The target is a phage tail assembly chaperone from Eubacteriales, possibly a single domain of it.

Target sequence: MEKGKKLTLEALLAKKEQREAAKYEISQVNIPSLGGYLQLEKIPLTRVAAMMDQIDGESMTENLDFNVRLIYACCPMMKNKELQAAYQVSEPTDIVCAVLDDNMGDINLIVSAILSMYGLSDSDNLKTSIKN

Starting binder sequence: SRILEEIDRLLEEVDKEPDTPPTRNLKKILRIIKDRVEKGEITEEDAEEALEEARKMFKASDLKSLIDKYVYIMSFNTIMEILMNAQ

Predicted structure:
């Protein structure tokens, strides 16, 4: 079996440049109901983990708020002040549900796309449910 | 019906566990699913899918790991999608 190359500093620096050049195409989610796509920003994993640490099952409202906070943090368009003003939101994070018209399917689609950037995918869920 | 019996069986299993915020929330969700089935507001196929996701929520409900939190919230989101799209 052929071993992969030993990773050099130059190789790792080149990977950084490649990822920065490609990030806009691989960090987007198509939303058919809106007729287009939204750009996603891959924020540091530690910030995502901190948001997930706040999931305690307290209520249905708290679970929905996690989705909103995650989308707001990872979707730069949601931070656009012209967009927020056009939808007349009271707080900036209200834009998420307003733009998506409280469509849980679209919310779920975006959250799934965000978390998949960190390797969290539905295939693990299918494996954990096989015997139940 | 069969689906109503399966919902009740899961509610009984959840009741055997400690009363914590995630298990209380799961019971509320199961009661909503049951009510929608009893009123004919969701299809049997959608109810079966929602119940399968509720089982995943239960298995992940101690929220100890990042994977458990992921499973819990994504299954919750799927159930909410099913309930909001049903007529």
């Amino acid at each position: 079996m052929e071993k992969g190359k030993k990773l050099t500093l130059e190789a790792l620096l080149a990977k950084k440049e490649q990822r920065e050049a490609a990030k806009y195409e691989i960090s987007q989610v198509n939303i058919p109901s809106l007729g287009g796509y939204l750009q996603l920003e891959k924020i540091p994993l530690t910030r995502v983990a901190a948001m997930m640490d706040q999931i305690d099952g307290e209520s249905m409202t708290e679970n929905l708020d996690f989705n909103v906070r995650l989308i707001y943090a990872c979707c730069p368009m949601m931070k656009n002040k012209e967009l927020q003003a056009a939808y007349q939101v009271s707080e900036p994070t209200d834009i998420v549900c307003a733009v998506l018209d409280d469509n849980m399917g679209d919310i779920n689609l975006i959250v799934s796309a965000i978390l998949s950037m960190y390797g969290l995918s539905d295939s693990d869920n299918l494996k954990t449910s096989i015997k139940n | 019906s069969r689906i109503l019996e399966e919902i009740d069986r899961l509610l009984e299993e959840v009741d055997k566990e400690p009363d914590t915020p995630p298990t209380r929330n799961l019971k509320k969700i199961l009661r909503i699913i049951k009510d929608r089935v009893e009123k004919g507001e969701i299809t049997e196929e959608d109810a079966e899918e929602a119940l399968e996701e509720a089982r995943k929520m239960f298995k992940a409900s101690d929220l100890k790991s990042l994977i458990d939190k992921y499973v819990y919230i994504m299954s919750f989101n799927t159930i909410m999608e099913i309930l909001m799209n049903a007529q």

All structures and binding effects here are predictions from computer-generated interfaces, not measurements.

Following K59I and L66G, the binder–target complex shows severely impaired predicted binding. Binder K59 has no stable contact, and isoleucine only grazes target K127. Binder L66, in the fourth helix, rests on target M52, which glycine hardly reaches. Binder K69 gains a salt bridge to target D53 but also comes off M52. Glycine removes a hydrophobic side chain and tends to destabilize helices, either of which could contribute. The starting design remains the parent.

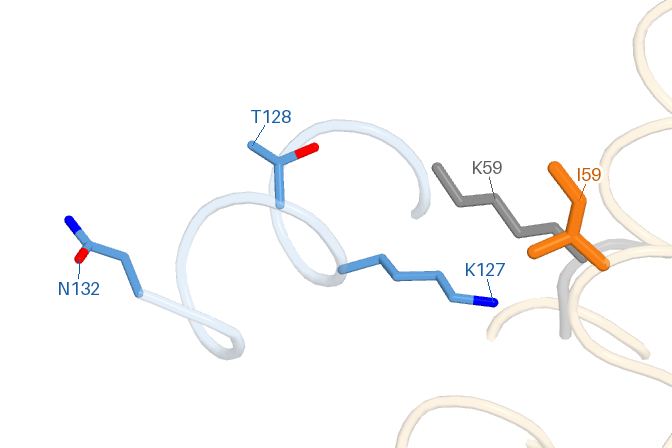
K59I near target K127, T128 and N132, with the old side chain gray, the new one orange and target residues blue. The close-ups each come from a single predicted structure, whose polar contacts are dashed; only those that persist from model to model count as bonds in the text.

As a result of N25S and F76G, much of the predicted affinity is lost. In the parent, N25 in the second helix touches target S59 and hydrogen-bonds to the M60 backbone, while binder F76 covers target M60, N63 and L64. The variant cannot be placed reliably on the target, perhaps because both mutations shorten side chains around M60. It is dropped.

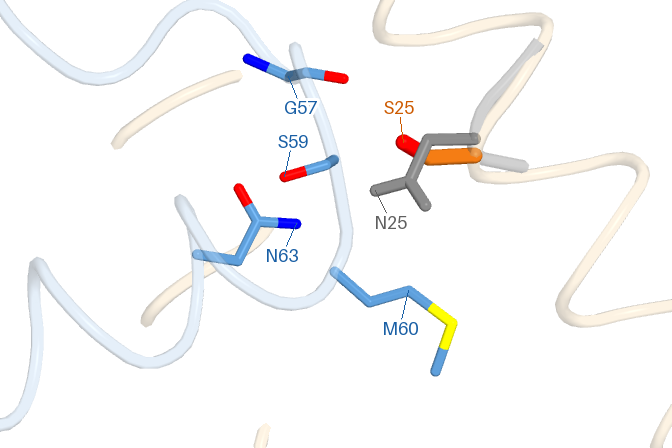
N25S, overlaid on the parent's pose, with target G57, S59, M60 and N63.

The modeled complex suggests that N25T, K56H and N77Y greatly loosen binding relative to the parent, which is kept. Binder N77 normally hydrogen-bonds to target N67 and lies against M104 and N108, where a tyrosine ring may not fit. However, binder N25 is replaced too, along with the non-contacting K56, and the variant's pose is too uncertain to show the cause.

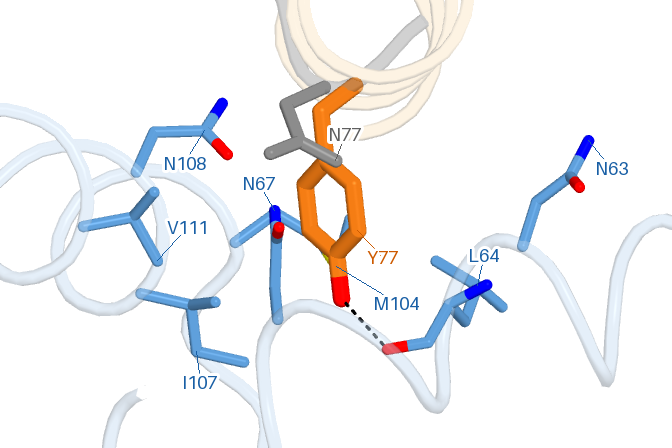
N77Y with target N63, L64, N67, M104, N108 and V111.

Taken together, Y70A and M74Q appear to favor binding in the model. Binder Y70 lies across target L115, L120 and S121 and hydrogen-bonds to the D122 backbone, whereas alanine just brushes M52 and L120. One helical turn along, binder M74 touches target S112, but Q74 moves onto L115 and S121 and hydrogen-bonds to the backbone of L120 and D122. Removing the ring may let glutamine reach this loop, though neither mutation can be credited alone. Binder K56 also gains a salt bridge to target D122. This variant becomes the parent.

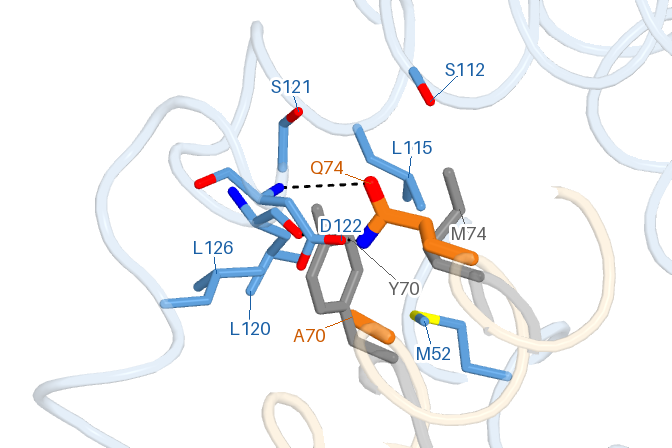
Y70A and M74Q with target M52, S112, L115, L120, S121 and D122.

For the K28M, D62Y and V71L variant, the predicted strength of binding shrinks. Binder position 28 contacts target M60 as either lysine or methionine, and position 62 stays clear of the target. Binder L71 newly meets target D122, a charged partner poorly suited to leucine. Meanwhile, binder N25, L63 and Y72 lose contacts along the target's I55–S59 loop, which may outweigh a new one from binder P22 to G57. The parent stays.

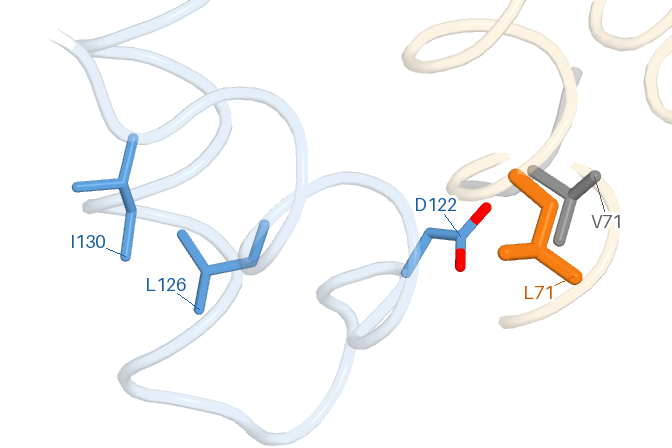
V71L with target D122, L126 and I130.

Following R31L, I67R and F76L, the complex shows improved predicted binding. Binder position 31 makes no lasting contact either way. Binder I67 only skims target L120, while the longer, polar arginine hydrogen-bonds to the G119 backbone. Binder L76 keeps phenylalanine's contacts with target M60 and N63 but gives up L64. Binder K69 and Y72 gain hydrogen bonds to the backbone of target M52 and G57, respectively, although K56 loses its salt bridge. The binder may be seating slightly differently as a whole. All three mutations pass into the new parent.

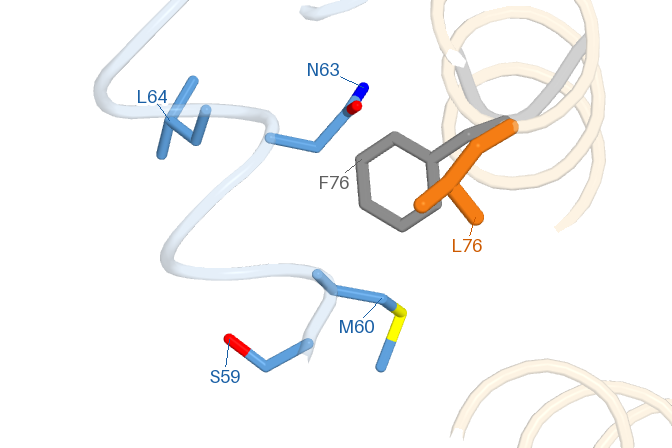
F76L with target S59, M60, N63 and L64.

As a result of I32E and D46N, predicted affinity is neither clearly gained nor lost. Binder I32 by now only grazes target M60, and glutamate makes no persistent contact. Position 46, in the third helix, is off the interface in both forms. There seems to be little at stake at either site, and the parent is retained.

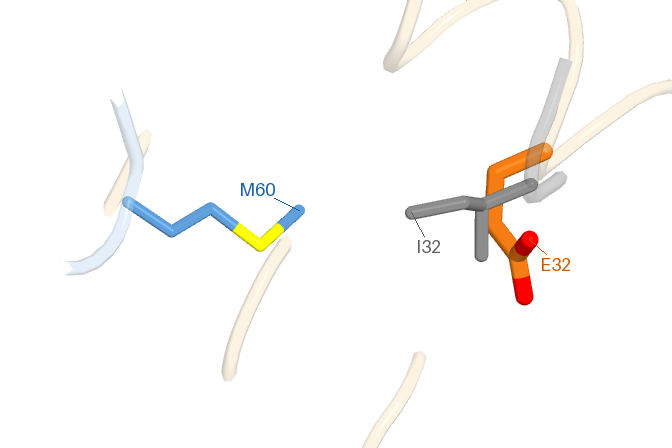
I32E with target M60.

The modeled complex suggests that K56H and R67Q do not appreciably change binding. Binder position 56 brushes target D122 as either residue. Binder Q67 trades arginine's hydrogen bond to target G119 for light contact along G119–D122, and binder Q74 loses its bond to the L120 backbone. These hydrogen bonds therefore look dispensable, although a new contact between binder P21 and target D56 may compensate. Neither mutation is kept.

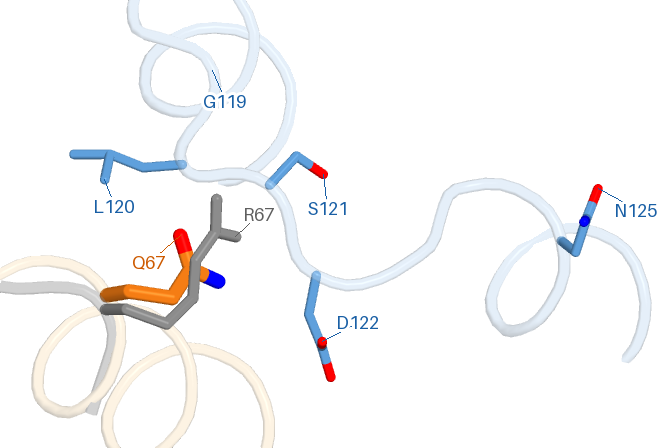
R67Q with target G119, L120, S121, D122 and N125.

As a set, I29F, R67H and N77R appear in the model to strongly disfavor binding, and no dependable pose emerges. In the parent, which stays, I29 rests on target M60, R67 bonds to target G119, and N77 hydrogen-bonds to target N63 and N67. A long, charged arginine may fit that asparagine-lined site as poorly as tyrosine might, but a ring at binder position 29 could also crowd M60.

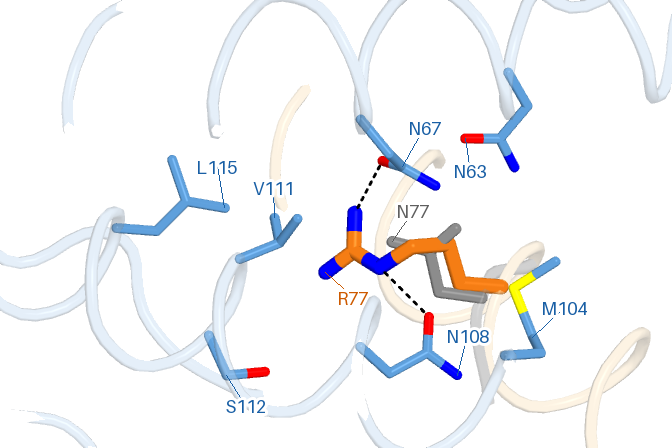
N77R with target N63, N67, M104, N108, V111 and S112.

For the P21S and L63I variant, the predicted strength of binding falls steeply. In the parent, P21 at the start of the second helix touches target E58, and the binder's loop residue L63 touches target D56. The variant has no trustworthy pose, so contacts cannot explain the size of the drop. Losing proline's rigidity or adding a branch near the backbone might disturb the approach to this target loop. The variant is set aside.

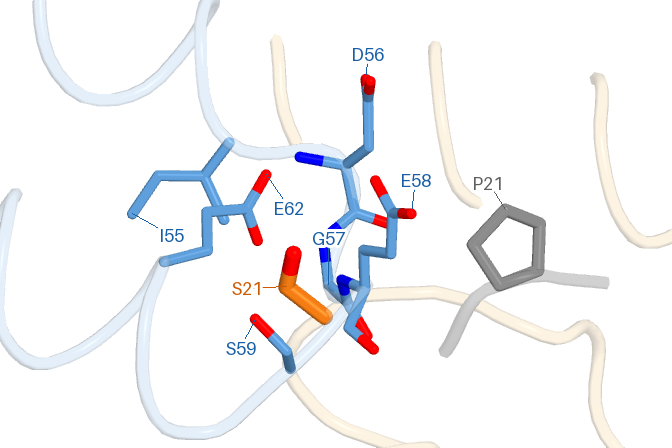
P21S, overlaid on the parent's pose, with target I55, D56, G57, E58 and S59.

Following I29M, E53Y and A70L, the complex shows heavily impaired predicted binding. Binder M29 keeps isoleucine's contact with target M60, and binder Y53 reaches target N125, where glutamate had no partner. Binder L70 extends alanine's contact with target L120 to M52 and L115. Yet binder L66 leaves L120, K69 loses its salt bridge to target D53, and Y72 loses its hydrogen bond to target G57. The added bulk may wedge the fourth helix out of its seat. The parent is unchanged.

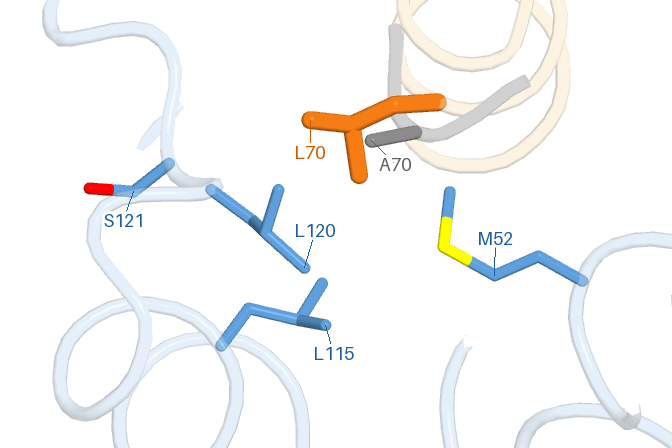
A70L with target M52, L115, L120 and S121.

As a result of P21M and L63E, predicted affinity is lost. Binder M21 touches target D56 as well as proline's partner E58. Binder E63, however, no longer holds leucine's contact with D56, plausibly because the two negative charges repel. Binder K69 and Y72 also lose their hydrogen bonds to the target backbone. The variant is not carried forward.

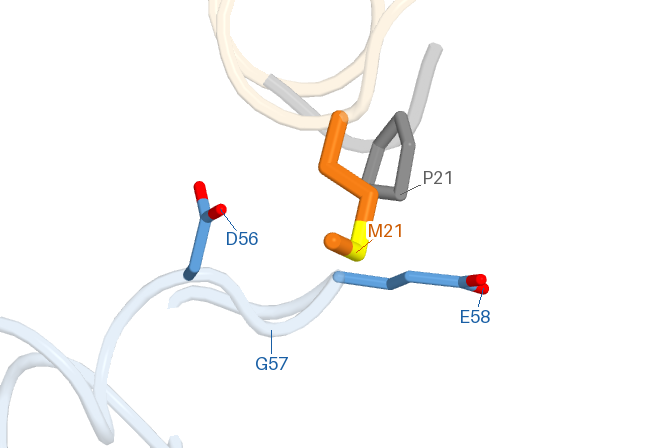
P21M with target D56, G57 and E58.

The modeled complex suggests that E49D and R67H leave binding about where it is in the parent, which is kept. Binder position 49 is away from the target as either acid. Binder H67 gives up the hydrogen bond to target G119 and only skims L120. As with glutamine, little seems to depend on that bond, so the earlier collapse with R67H more likely involves I29F or N77R.

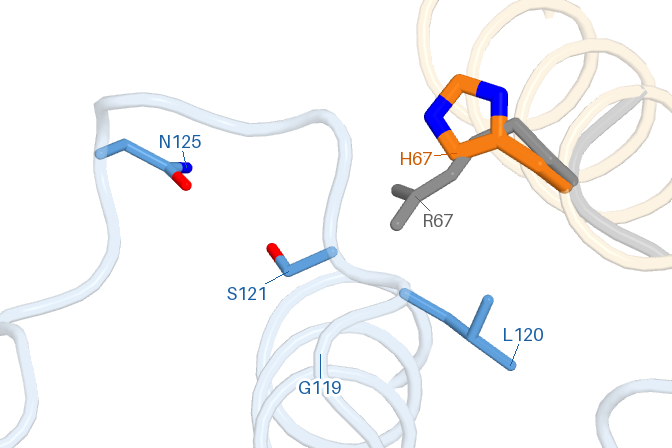
R67H with target G119, L120, S121 and N125.

Taken as a pair, P22F and L66I appear to disfavor binding in the model. Binder F22 lies against target D56 and G57, which proline only grazes. Binder I66 keeps leucine's contacts with target A49, M52 and L120 and adds L45. These added contacts do not account for the decline. Isoleucine's lower helix preference, or the loss of proline near a helix start, might. The parent stands.

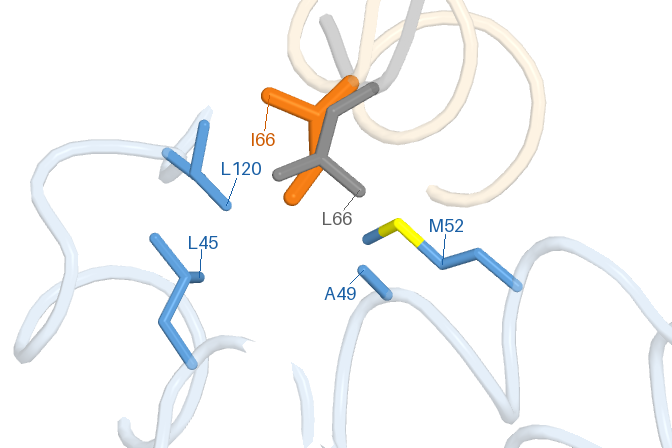
L66I with target L45, A49, M52 and L120.

For the E53D, L76Y and N77T variant, the predicted strength of binding shrinks, and the parent is retained. Binder position 53 stays out of contact. Binder Y76 keeps leucine's contacts, adds target S59 and hydrogen-bonds to the M60 backbone. Binder T77 preserves the hydrogen bonds to target N63 and N67 but no longer reaches M104, and binder I73 comes off target M52. The new polar contact may not make up for this thinner hydrophobic packing.

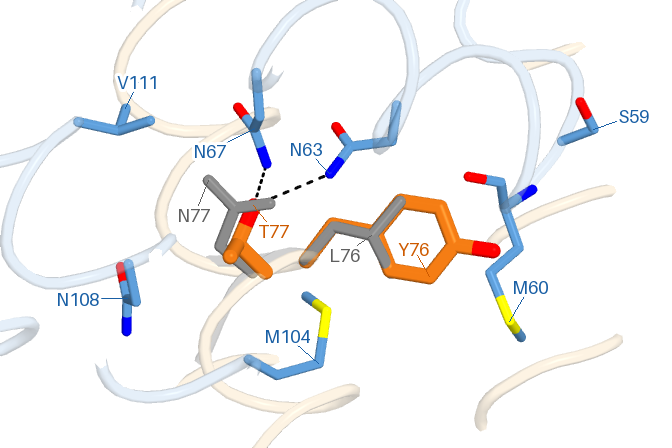
L76Y and N77T with target S59, M60, N63, N67, M104 and N108.

Following K69M and Q74I, the complex shows essentially unchanged predicted binding. Binder M69 still lies on target M52, without lysine's backbone hydrogen bond or its salt bridge to D53. Binder I74 keeps target L115 but loses S121 and the bond to L120. Hydrophobic contact seems able to stand in for these polar interactions, and the parent stays.

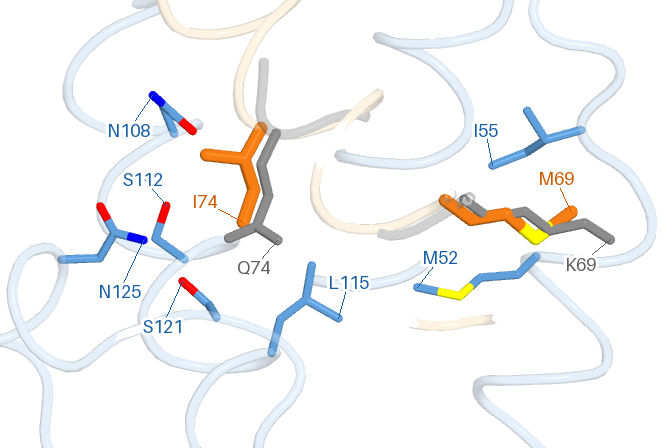
K69M and Q74I with target M52, I55, L115 and S121.

The best design overall carries R31L, I67R, Y70A, M74Q and F76L. It is predicted to bind far better than the starting design, with a confidently modeled interface.

Final binder sequence: SRILEEIDRLLEEVDKEPDTPPTRNLKKILLIIKDRVEKGEITEEDAEEALEEARKMFKASDLKSLRDKAVYIQSLNTIMEILMNAQ

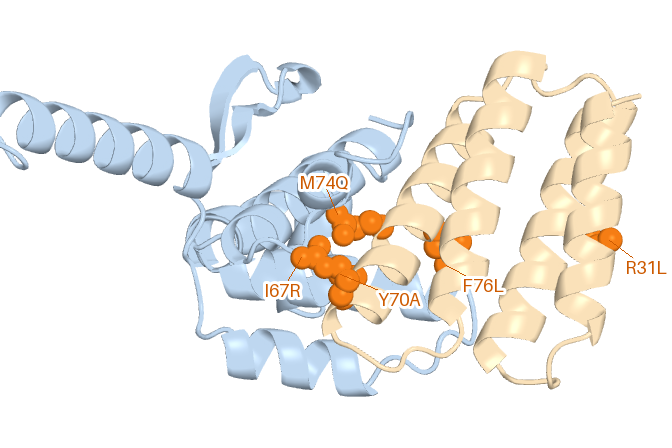
The final complex, with the target pale blue, the binder pale orange and side chains that differ from the start as orange spheres.

The predictions favor a binder whose fourth helix carries the interface, laying hydrophobic side chains on the target's exposed methionines. Binder L66 and I73 cover target M52, L76 and M80 cover M60 with help from I29, and M80 and M84 cover M104. Among them, binder N77 supplies a compact amide for target N63 and N67, and E81 hydrogen-bonds to target N108. Near target L115 and L120, the favored combination is a small alanine at binder position 70 with glutamine at 74. Binder P21, N25, L63 and Y72 line the target's acidic D56–S59 loop.

Some polar contacts look negotiable. Predicted binding holds with glutamine or histidine at binder position 67, and with methionine at 69 paired with isoleucine at 74.

Every variant that replaces binder P21, N25, L63, L66 or N77 has weaker predicted binding, although each carries other mutations as well. With that caveat, the predictions argue against glycine in the interface helix, large residues at binder positions 70 and 77, and a negative charge facing target D56. They also give little reason to add bulk merely to gain contacts, since several variants do so and are still predicted to bind less well.